# A nanobody against phage XkdN-like protein

The target is the phage XkdN-like protein from the Terrabacteria group, possibly a single domain of it.

Target sequence: MNKEQQKRLTLADVVAKKQAREKDAKKTQELNIGSYDMYILVKKLDDELFSYLNEKYKDDEMGMINRIVYECVVDPKLKDEKTQETLGITCEPSQIINETVKAVFPSVKERGGIATEILNLSDLAKGGVSVVQHIKN

Starting nanobody, numbered sequentially along the chain: QVQLQESGGGLVQAGGSLRLSCAASGTPIITFNVGWYRQAPGKERELVAGITWQGRTNYADSVKSRFTISRDNAKNTVYLQMNSLKPEDTAVYYCAAGPFYEGPMDYWGQGTQVTVSS

This is the structural model for those sequences.
């Protein structure tokens, strides 16, 4: 198709896109975790959550990494209270996320790698906006 | 394998501008801390500007307000906009990158020459 077939966005297009994005947001990715010789399931990090975490953790890079892992690892279920009890998480509430993630993934390189793959899976770079330029107006 | 390719160098008169590009391949640049370094003859390589994976920027005092580092994730490219160039900015400019969870810059480009004439 050539550039002359670029179309204006319609409400029907918006609705179709919204439905497709909702299905895509539920997709998971398997990640091999070498220390376990097993895989985990992760999901995408949406761009609004990324922006929120980036501000919340502006002075705490490792905290942001741990929070991305906590939010986006689907299996094992890190947020489940039974999981945390089984792992023996006994810390102040403000440290539950860090301690849970570190208990499952004690290596900094491992947590960084998981967060990297979550970010790679996430479509954070898509969607530029530019002025439509017509050569002859 | 991560590869970095610089472009945009050249000869420019003092007061002029250049924009350097660092195109990355092999992985999304959003997962890296990226820096521009420069080395003039007889001098040590120095950091000029950096941008972290979180988007935070830092600059050497000698280039503050004149140079701007930016990142375009869709093009997988980091830029260095260099304005109000001075002869002392003459150097080979290198792009370097490292994964945000590791300390060292493991990947380096080949360098691009910037020459500022008076």
């Amino acid at each position: 198709m050539n550039k002359e077939q670029q179309k204006r966005l319609t409400l029907a297009d918006v609705v179709a896109k919204k439905q497709a994005r909702e299905k895509d947001a539920k997709k998971t990715q398997e990640l091999n975790i070498g220390s376990y010789d097993m895989y985990i399931l992760v999901k995408k990090l949406d761009d609004e959550l990324f922006s929120y975490l980036n501000e919340k953790y502006k002075d705490d890079e490792m905290g942001m990494i741990n929070r991305i892992v906590y939010e986006c690892v689907v299996d094992p279920k890190l947020k489940d209270e039974k999981t945390q009890e089984t792992l023996g998480i006994t810390c102040e509430p403000s440290q539950i996320i860090n301690e849970t993630v570190k208990a499952v993934f004690p290596s900094v390189k491992e947590r960084g790698g998981i967060a990297t793959e979550i970010l790679n899976l996430s479509d954070l770079a898509k969607g530029g906006v530019s002025v439509v330029q017509h050569i002859k107006n | 394998q991560v590869q970095l390719q610089e472009s945009g160098g050249g000869l420019v008169q003092a007061g002029g501008s250049l924009r350097l590009s660092c195109a990355a391949s092999g992985t999304p640049i959003i997962t890296f801390n990226v820096g521009w370094y420069r080395q003039a003859p007889g001098k040590e390589r120095e950091l000029v500007a950096g941008i972290t994976w979180q988007g935070r920027t830092n600059y050497a005092d000698s280039v503050k307000s004149r140079f701007t580092i930016s990142r375009d994730n869709a093009k997988n490219t980091v830029y260095l906009q260099m304005n109000s160039l001075k002869p002392e900015d003459t150097a080979v400019y290198y792009c370097a990158a490292g994964p945000f969870y590791e300390g060292p810059m493991d990947y380096w480009g080949q360098g691009t020459q910037v020459t500022v004439s008076s």

All structures and binding effects here were computed rather than measured, and could be mistaken.

## CDR1 and CDR2 on the target's helices

The first mutant combined P28N in CDR1 with Q54R in CDR2 and was predicted to be neutral, so the starting design remained the parent. The binder's Gln54 had hydrogen-bonded to the target's Asn54 and rested on Met64. Arginine kept the link to Asn54 and added a backbone bond to Tyr57 and a salt bridge with Glu61. However, Asn28 only grazed the target's Asn120, where proline had packed, and the binder's Trp53 lost contact with Ile65. Gains and losses may have cancelled.

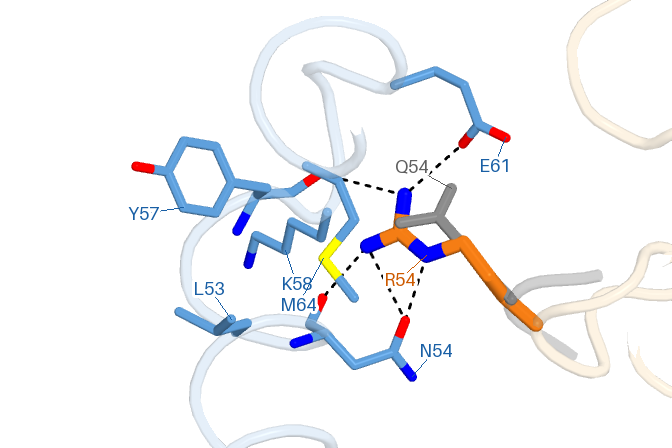
Q54R near the target's Asn54, Tyr57, Glu61 and Met64, with the old side chain in gray, the new one in orange and target residues in blue. The close-ups each come from a single predicted structure, whose polar contacts are dashed; only those that persist from model to model count as bonds in the text.

## The helix from Lys109 to Asn120

T31S in CDR1 with Y101Q in CDR3 came out far behind in the prediction. In the parent, Thr31 lay against the target's Thr116 and Leu119, while Tyr101 covered Lys109, Gly112 and Gly113. Glycines leave a flat patch on a helix that suits an aromatic ring. The mutant could not be placed reliably, perhaps because it lacked that ring, the threonine methyl group, or both.

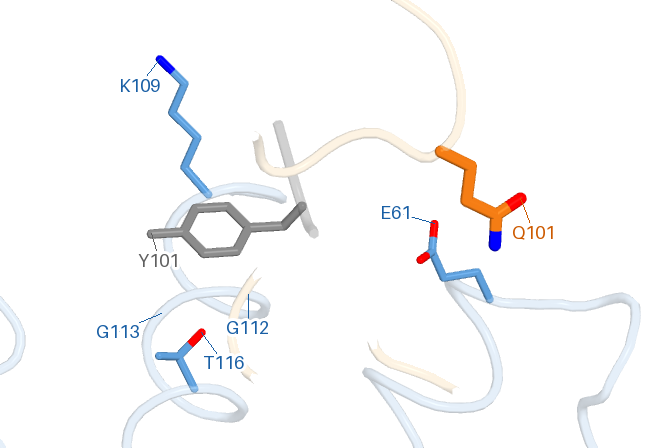
Y101Q laid onto the parent's pose, near the target's Lys109, Gly112 and Gly113.

Pairing T31S with F100R in CDR3 was predicted to be strongly deleterious. The binder's Phe100 had bridged two target helices through Ile65 and Leu119, a hydrophobic site likely to disfavor a charge. Again the model found no dependable binding mode. Since this mutant and the previous one shared T31S, neither isolated the cost of losing an aromatic ring.

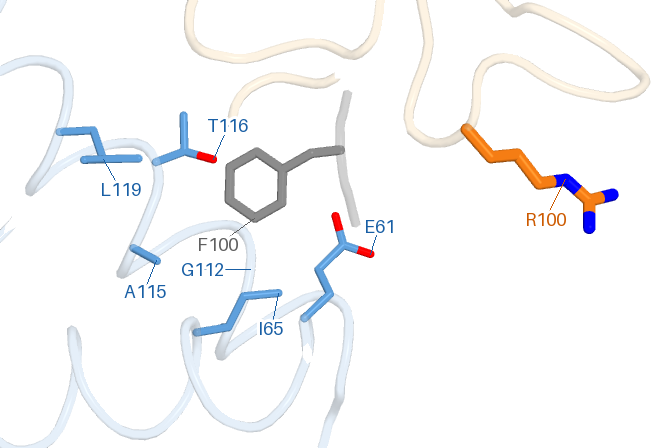
F100R laid onto the parent's pose, near the target's Ile65, Ala115 and Leu119.

## The rim at Asn120 and the groove at Glu61

P28R with G98K in CDR3 came out ahead in the prediction and became the parent. Arg28 packed against the target's Asn120 as proline had, and the binder's Tyr101 gained contact with Thr116. Neither glycine nor lysine at position 98 touched the target consistently. The contacts therefore explained little, although replacing proline and glycine can alter loop shape.

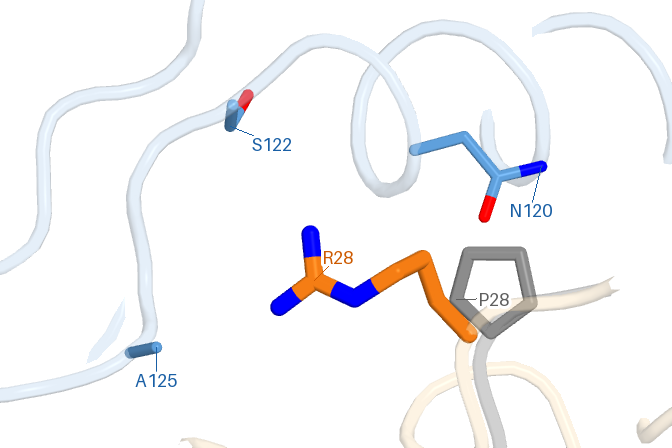
P28R beside the target's Asn120, Ser122 and Ala125.

The combination of R28Y and Q54L fell far behind in the prediction. Arg28 had rested on the target's Asn120, and Gln54 had bonded to Asn54 and the Tyr57 backbone while touching Met64. No convincing complex emerged for the mutant. A rigid ring and a branched, nonpolar side chain may have fitted these partly polar sites poorly, but their effects could not be separated.

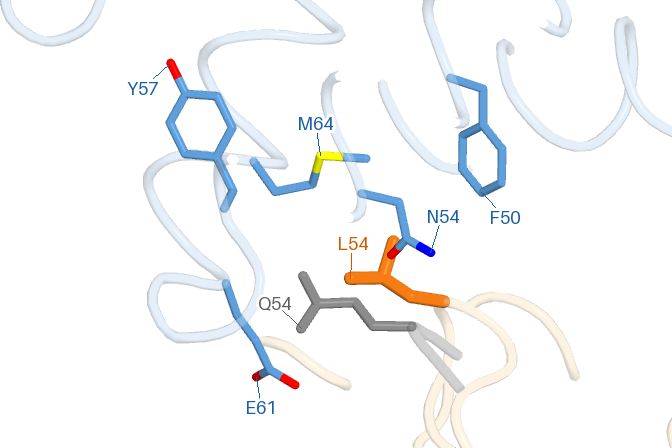
Q54L near the target's Asn54, Tyr57, Glu61 and Met64.

R28K together with Q54R was predicted to be beneficial, and both mutations were carried forward. Lys28 kept the packing on the target's Asn120 and added hydrogen bonds to the backbone of Asn120 and Ser122. A helix ends here, exposing carbonyl oxygens that suit a positively charged amine. Arg54 retained glutamine's contacts, bonded more extensively to the target's Asn54 and formed the salt bridge with Glu61. Q54R had been part of a neutral pair earlier, so the accompanying residues probably mattered.

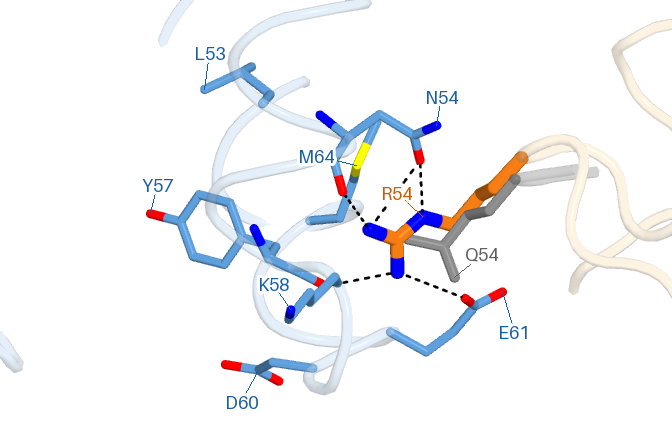
Q54R among the target's Asn54, Tyr57, Glu61 and Met64.

The prediction put R54H with Y101L far behind the new parent. Arg54 had tied together the target's Asn54, Tyr57 and Glu61, and Tyr101 had lain over Gly112 and Gly113. Histidine is shorter than arginine and mostly uncharged, and leucine has no flat face. Either change could account for the model's failure to settle on a pose.

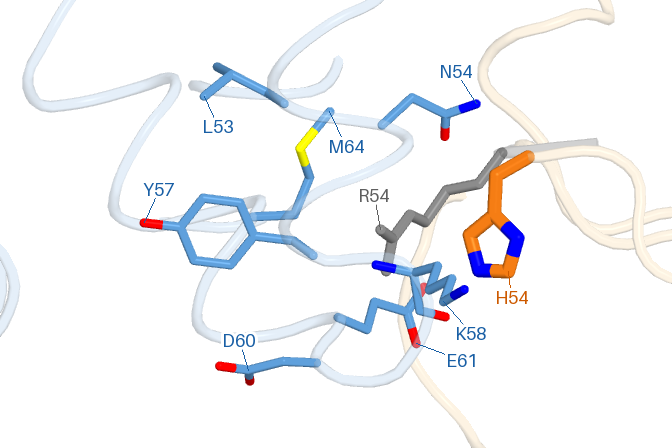
R54H near the target's Asn54, Tyr57 and Glu61.

## CDR3, CDR1 and their neighbors

The single mutation P99Y in CDR3 came out ahead in the prediction and was kept. Proline had made no stable contact, whereas tyrosine packed against the target's Thr116. In CDR1, Thr27 and the Lys28 backbone gained hydrogen bonds to the target's Asn120, although the binder's Arg56 lost its bond to the Asn54 backbone. The ring probably helped by covering more of the helix, and may also have adjusted how CDR1 sat.

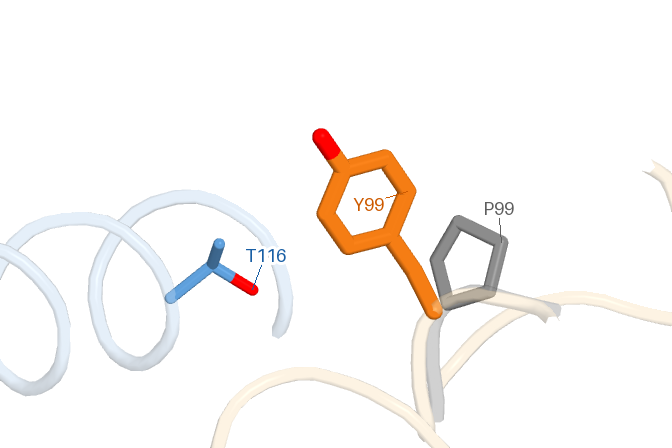
P99Y next to the target's Thr116.

K28N with R54Q was predicted to be strongly deleterious. Asn28 merely brushed the target's Leu119 and Asn120, losing lysine's hydrogen bonds at the helix end, and Thr27 also let go of Asn120. Gln54 still bonded to the target's Asn54 and Tyr57 but could not form the salt bridge with Glu61. Both residues had appeared in earlier designs that bound comparably in the prediction, so the drop probably reflected the loss of polar contacts this parent had since acquired.

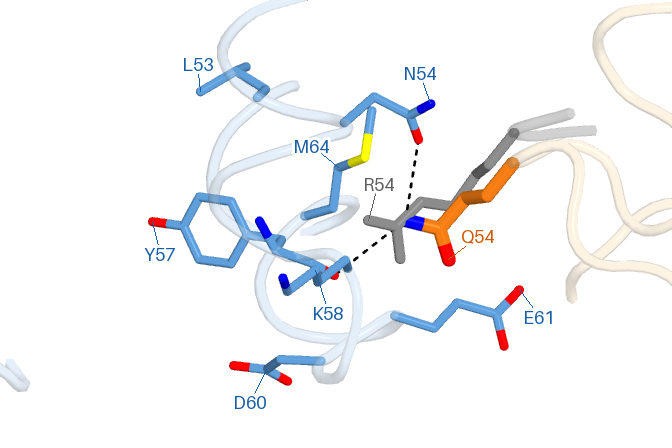
R54Q near the target's Asn54, Tyr57, Glu61 and Met64.

F32L in CDR1 with P104E in CDR3 came out ahead in the prediction, giving a new parent. Neither position had a persistent contact with the target before or after, so the contacts did not explain the gain. An indirect effect on the loops was possible.

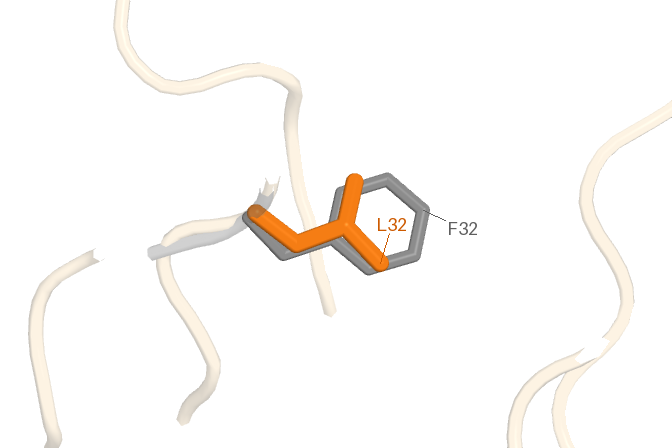
F32L, with no target residue close enough to be drawn.

## The hydrophobic center and its polar edges

I30L in CDR1 with R54M was predicted to be neutral and was not retained. Ile30 had touched the target's Phe50, while leucine lay against Leu119 and Leu124. Met54 gave up arginine's salt bridge and side-chain hydrogen bonds, but kept its backbone bond to the target's Asn54 and packed along Asn54, Tyr57, Glu61 and Met64. The binder's Arg56 traded packing on Lys58 for a salt bridge with Asp59, and Trp53 left Phe50. This suggested that a long, flexible side chain could fill the site without a charge, at least alongside Leu30.

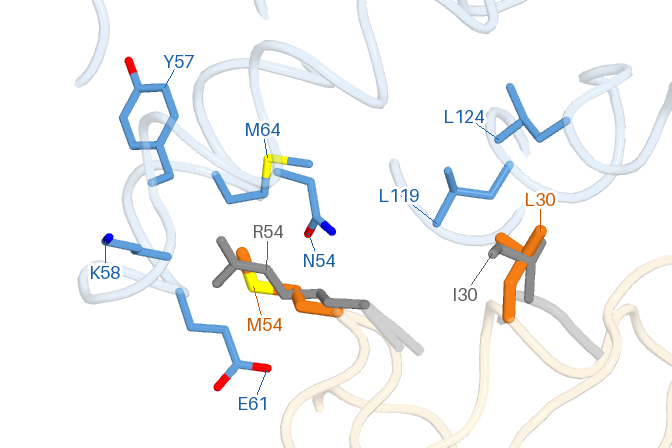
R54M and I30L with the target's Asn54, Tyr57, Glu61, Met64, Leu119 and Leu124.

T27L with Y101F came out behind in the prediction. Leucine could not reproduce the hydrogen bond from Thr27 to the target's Asn120, and the Lys28 backbone bond to that residue also disappeared. Phe101 still covered the target's Gly112 and Gly113 but no longer reached Lys109, and Phe100 lost contact with Ala115. Each mutation removed a hydroxyl group, and either loss may have contributed.

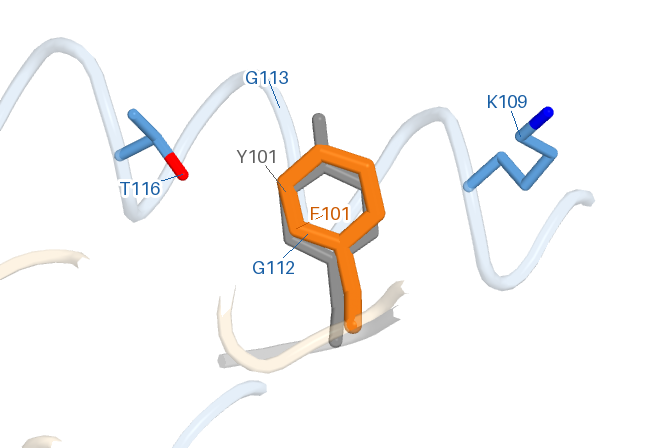
Y101F over the target's Lys109, Gly112, Gly113 and Thr116.

## CDR2 beside Asn54, Asp59 and Glu61

R54W with R56D was predicted to be strongly deleterious. Trp54 only leaned on the target's Glu61, with none of arginine's polar bonds. Arg56 had packed on the target's Lys58 and bonded to its backbone, whereas aspartate placed a negative charge near Asp59. The binder's Ile30 shifted toward Leu119 and Leu124, both it and Trp53 left Phe50, and framework Asn73 lost Ala125. Bulk and repulsion together may have disturbed the fit.

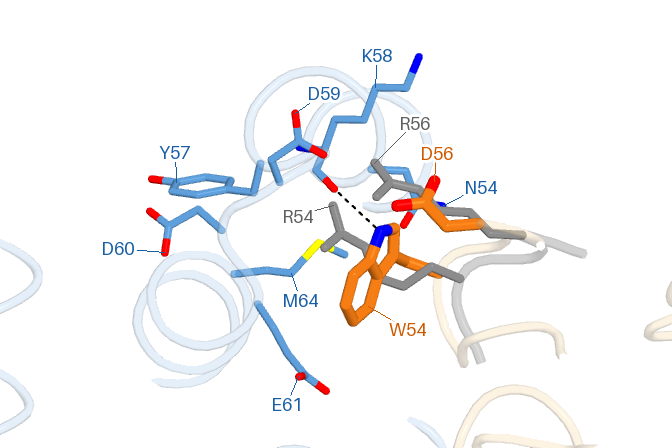
R54W and R56D near the target's Asn54, Lys58, Asp59 and Glu61.

R54E alone landed far behind in the prediction. Glutamate kept the backbone bond to the target's Asn54, but replaced the salt bridge with a like charge next to Glu61 and lost the contacts with Tyr57 and Met64. Trp53 again left the target's Phe50. New bonds from Arg56 to Asn54 and contact between Ile30 and Leu124 did not compensate. This isolated mutation was the clearest sign that the site disfavors a negative charge.

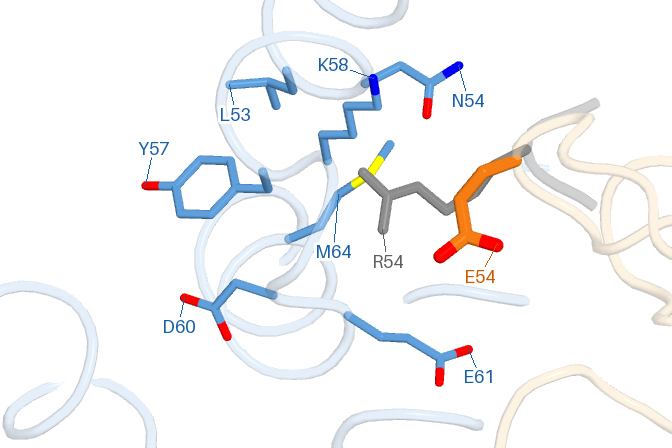
R54E near the target's Asn54, Tyr57 and Glu61.

For R54Y with E102Q in CDR3, the predicted effect was strongly deleterious. Tyr54 kept the backbone bond to the target's Asn54 and rested on Glu61, but lost the rest of arginine's network, and Trp53 separated from Phe50. Glu102 had been only marginally in contact with the target's Lys109, and glutamine made no lasting contact. The larger losses pointed to position 54, although removing a negative charge near Lys109 could also have mattered.

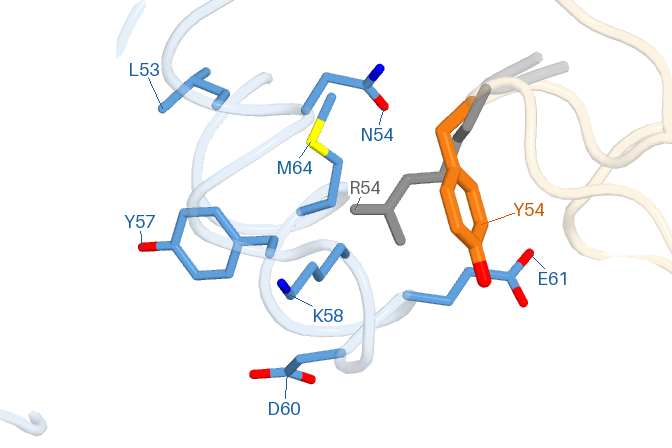
R54Y near the target's Asn54, Tyr57, Glu61 and Met64.

R54S with R56F came out far behind in the prediction. Of arginine's contacts, the short Ser54 kept only the backbone bond to the target's Asn54, and Phe56 lost the hold on Lys58. The binder's Ile30 moved from Phe50 to Leu119 and Leu124, while Trp53 lost Phe50 and Ile65. Removing both arginines apparently loosened the neighboring hydrophobic packing too.

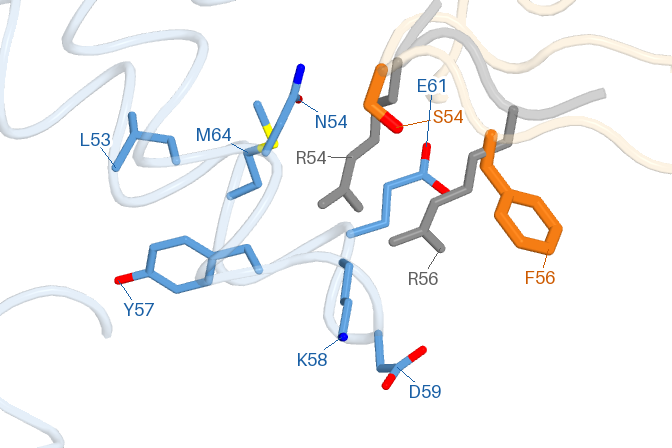
R54S and R56F near the target's Asn54, Lys58, Asp59 and Glu61.

## The whole interface

The best design was the parent established by F32L and P104E. It differed from the start by P28K, F32L, Q54R, G98K, P99Y and P104E, came out far ahead of it in the prediction, and had a confidently modelled interface.

Final sequence: QVQLQESGGGLVQAGGSLRLSCAASGTKIITLNVGWYRQAPGKERELVAGITWRGRTNYADSVKSRFTISRDNAKNTVYLQMNSLKPEDTAVYYCAAKYFYEGEMDYWGQGTQVTVSS

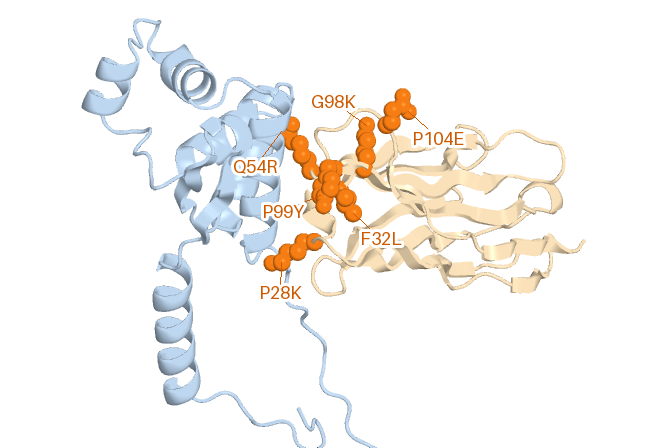
The final complex, with the target in pale blue, the binder in pale orange and side chains that differ from the start as orange spheres.

The predictions favored a hydrophobic center with polar anchors on either side. The binder's Trp53, never mutated, packed among the target's Phe50, Met64, Ile65, Ile68 and Leu119 and hydrogen-bonded to Glu61. Ile30, Thr31 and Phe100 extended this center. Along the target helix, Tyr99 suited Thr116 and Tyr101 suited the flat patch at Gly112 and Gly113.

At one edge, the predictions favored Thr27 and Lys28 as hydrogen-bond partners for the helix end around the target's Asn120 and Ser122. At the other, binder position 54 favored a long, flexible side chain, with arginine reaching the target's Asn54, Tyr57 and Glu61, and methionine tolerated in one pairing. Arg56 suited the acidic loop around the target's Lys58 and Asp59.

The predictions argued most directly against a negative charge at binder position 54. On the evidence of paired mutations, they also disfavored short, branched or ring-shaped side chains there, aspartate or phenylalanine at 56, and giving up the aromatic rings at 100 and 101.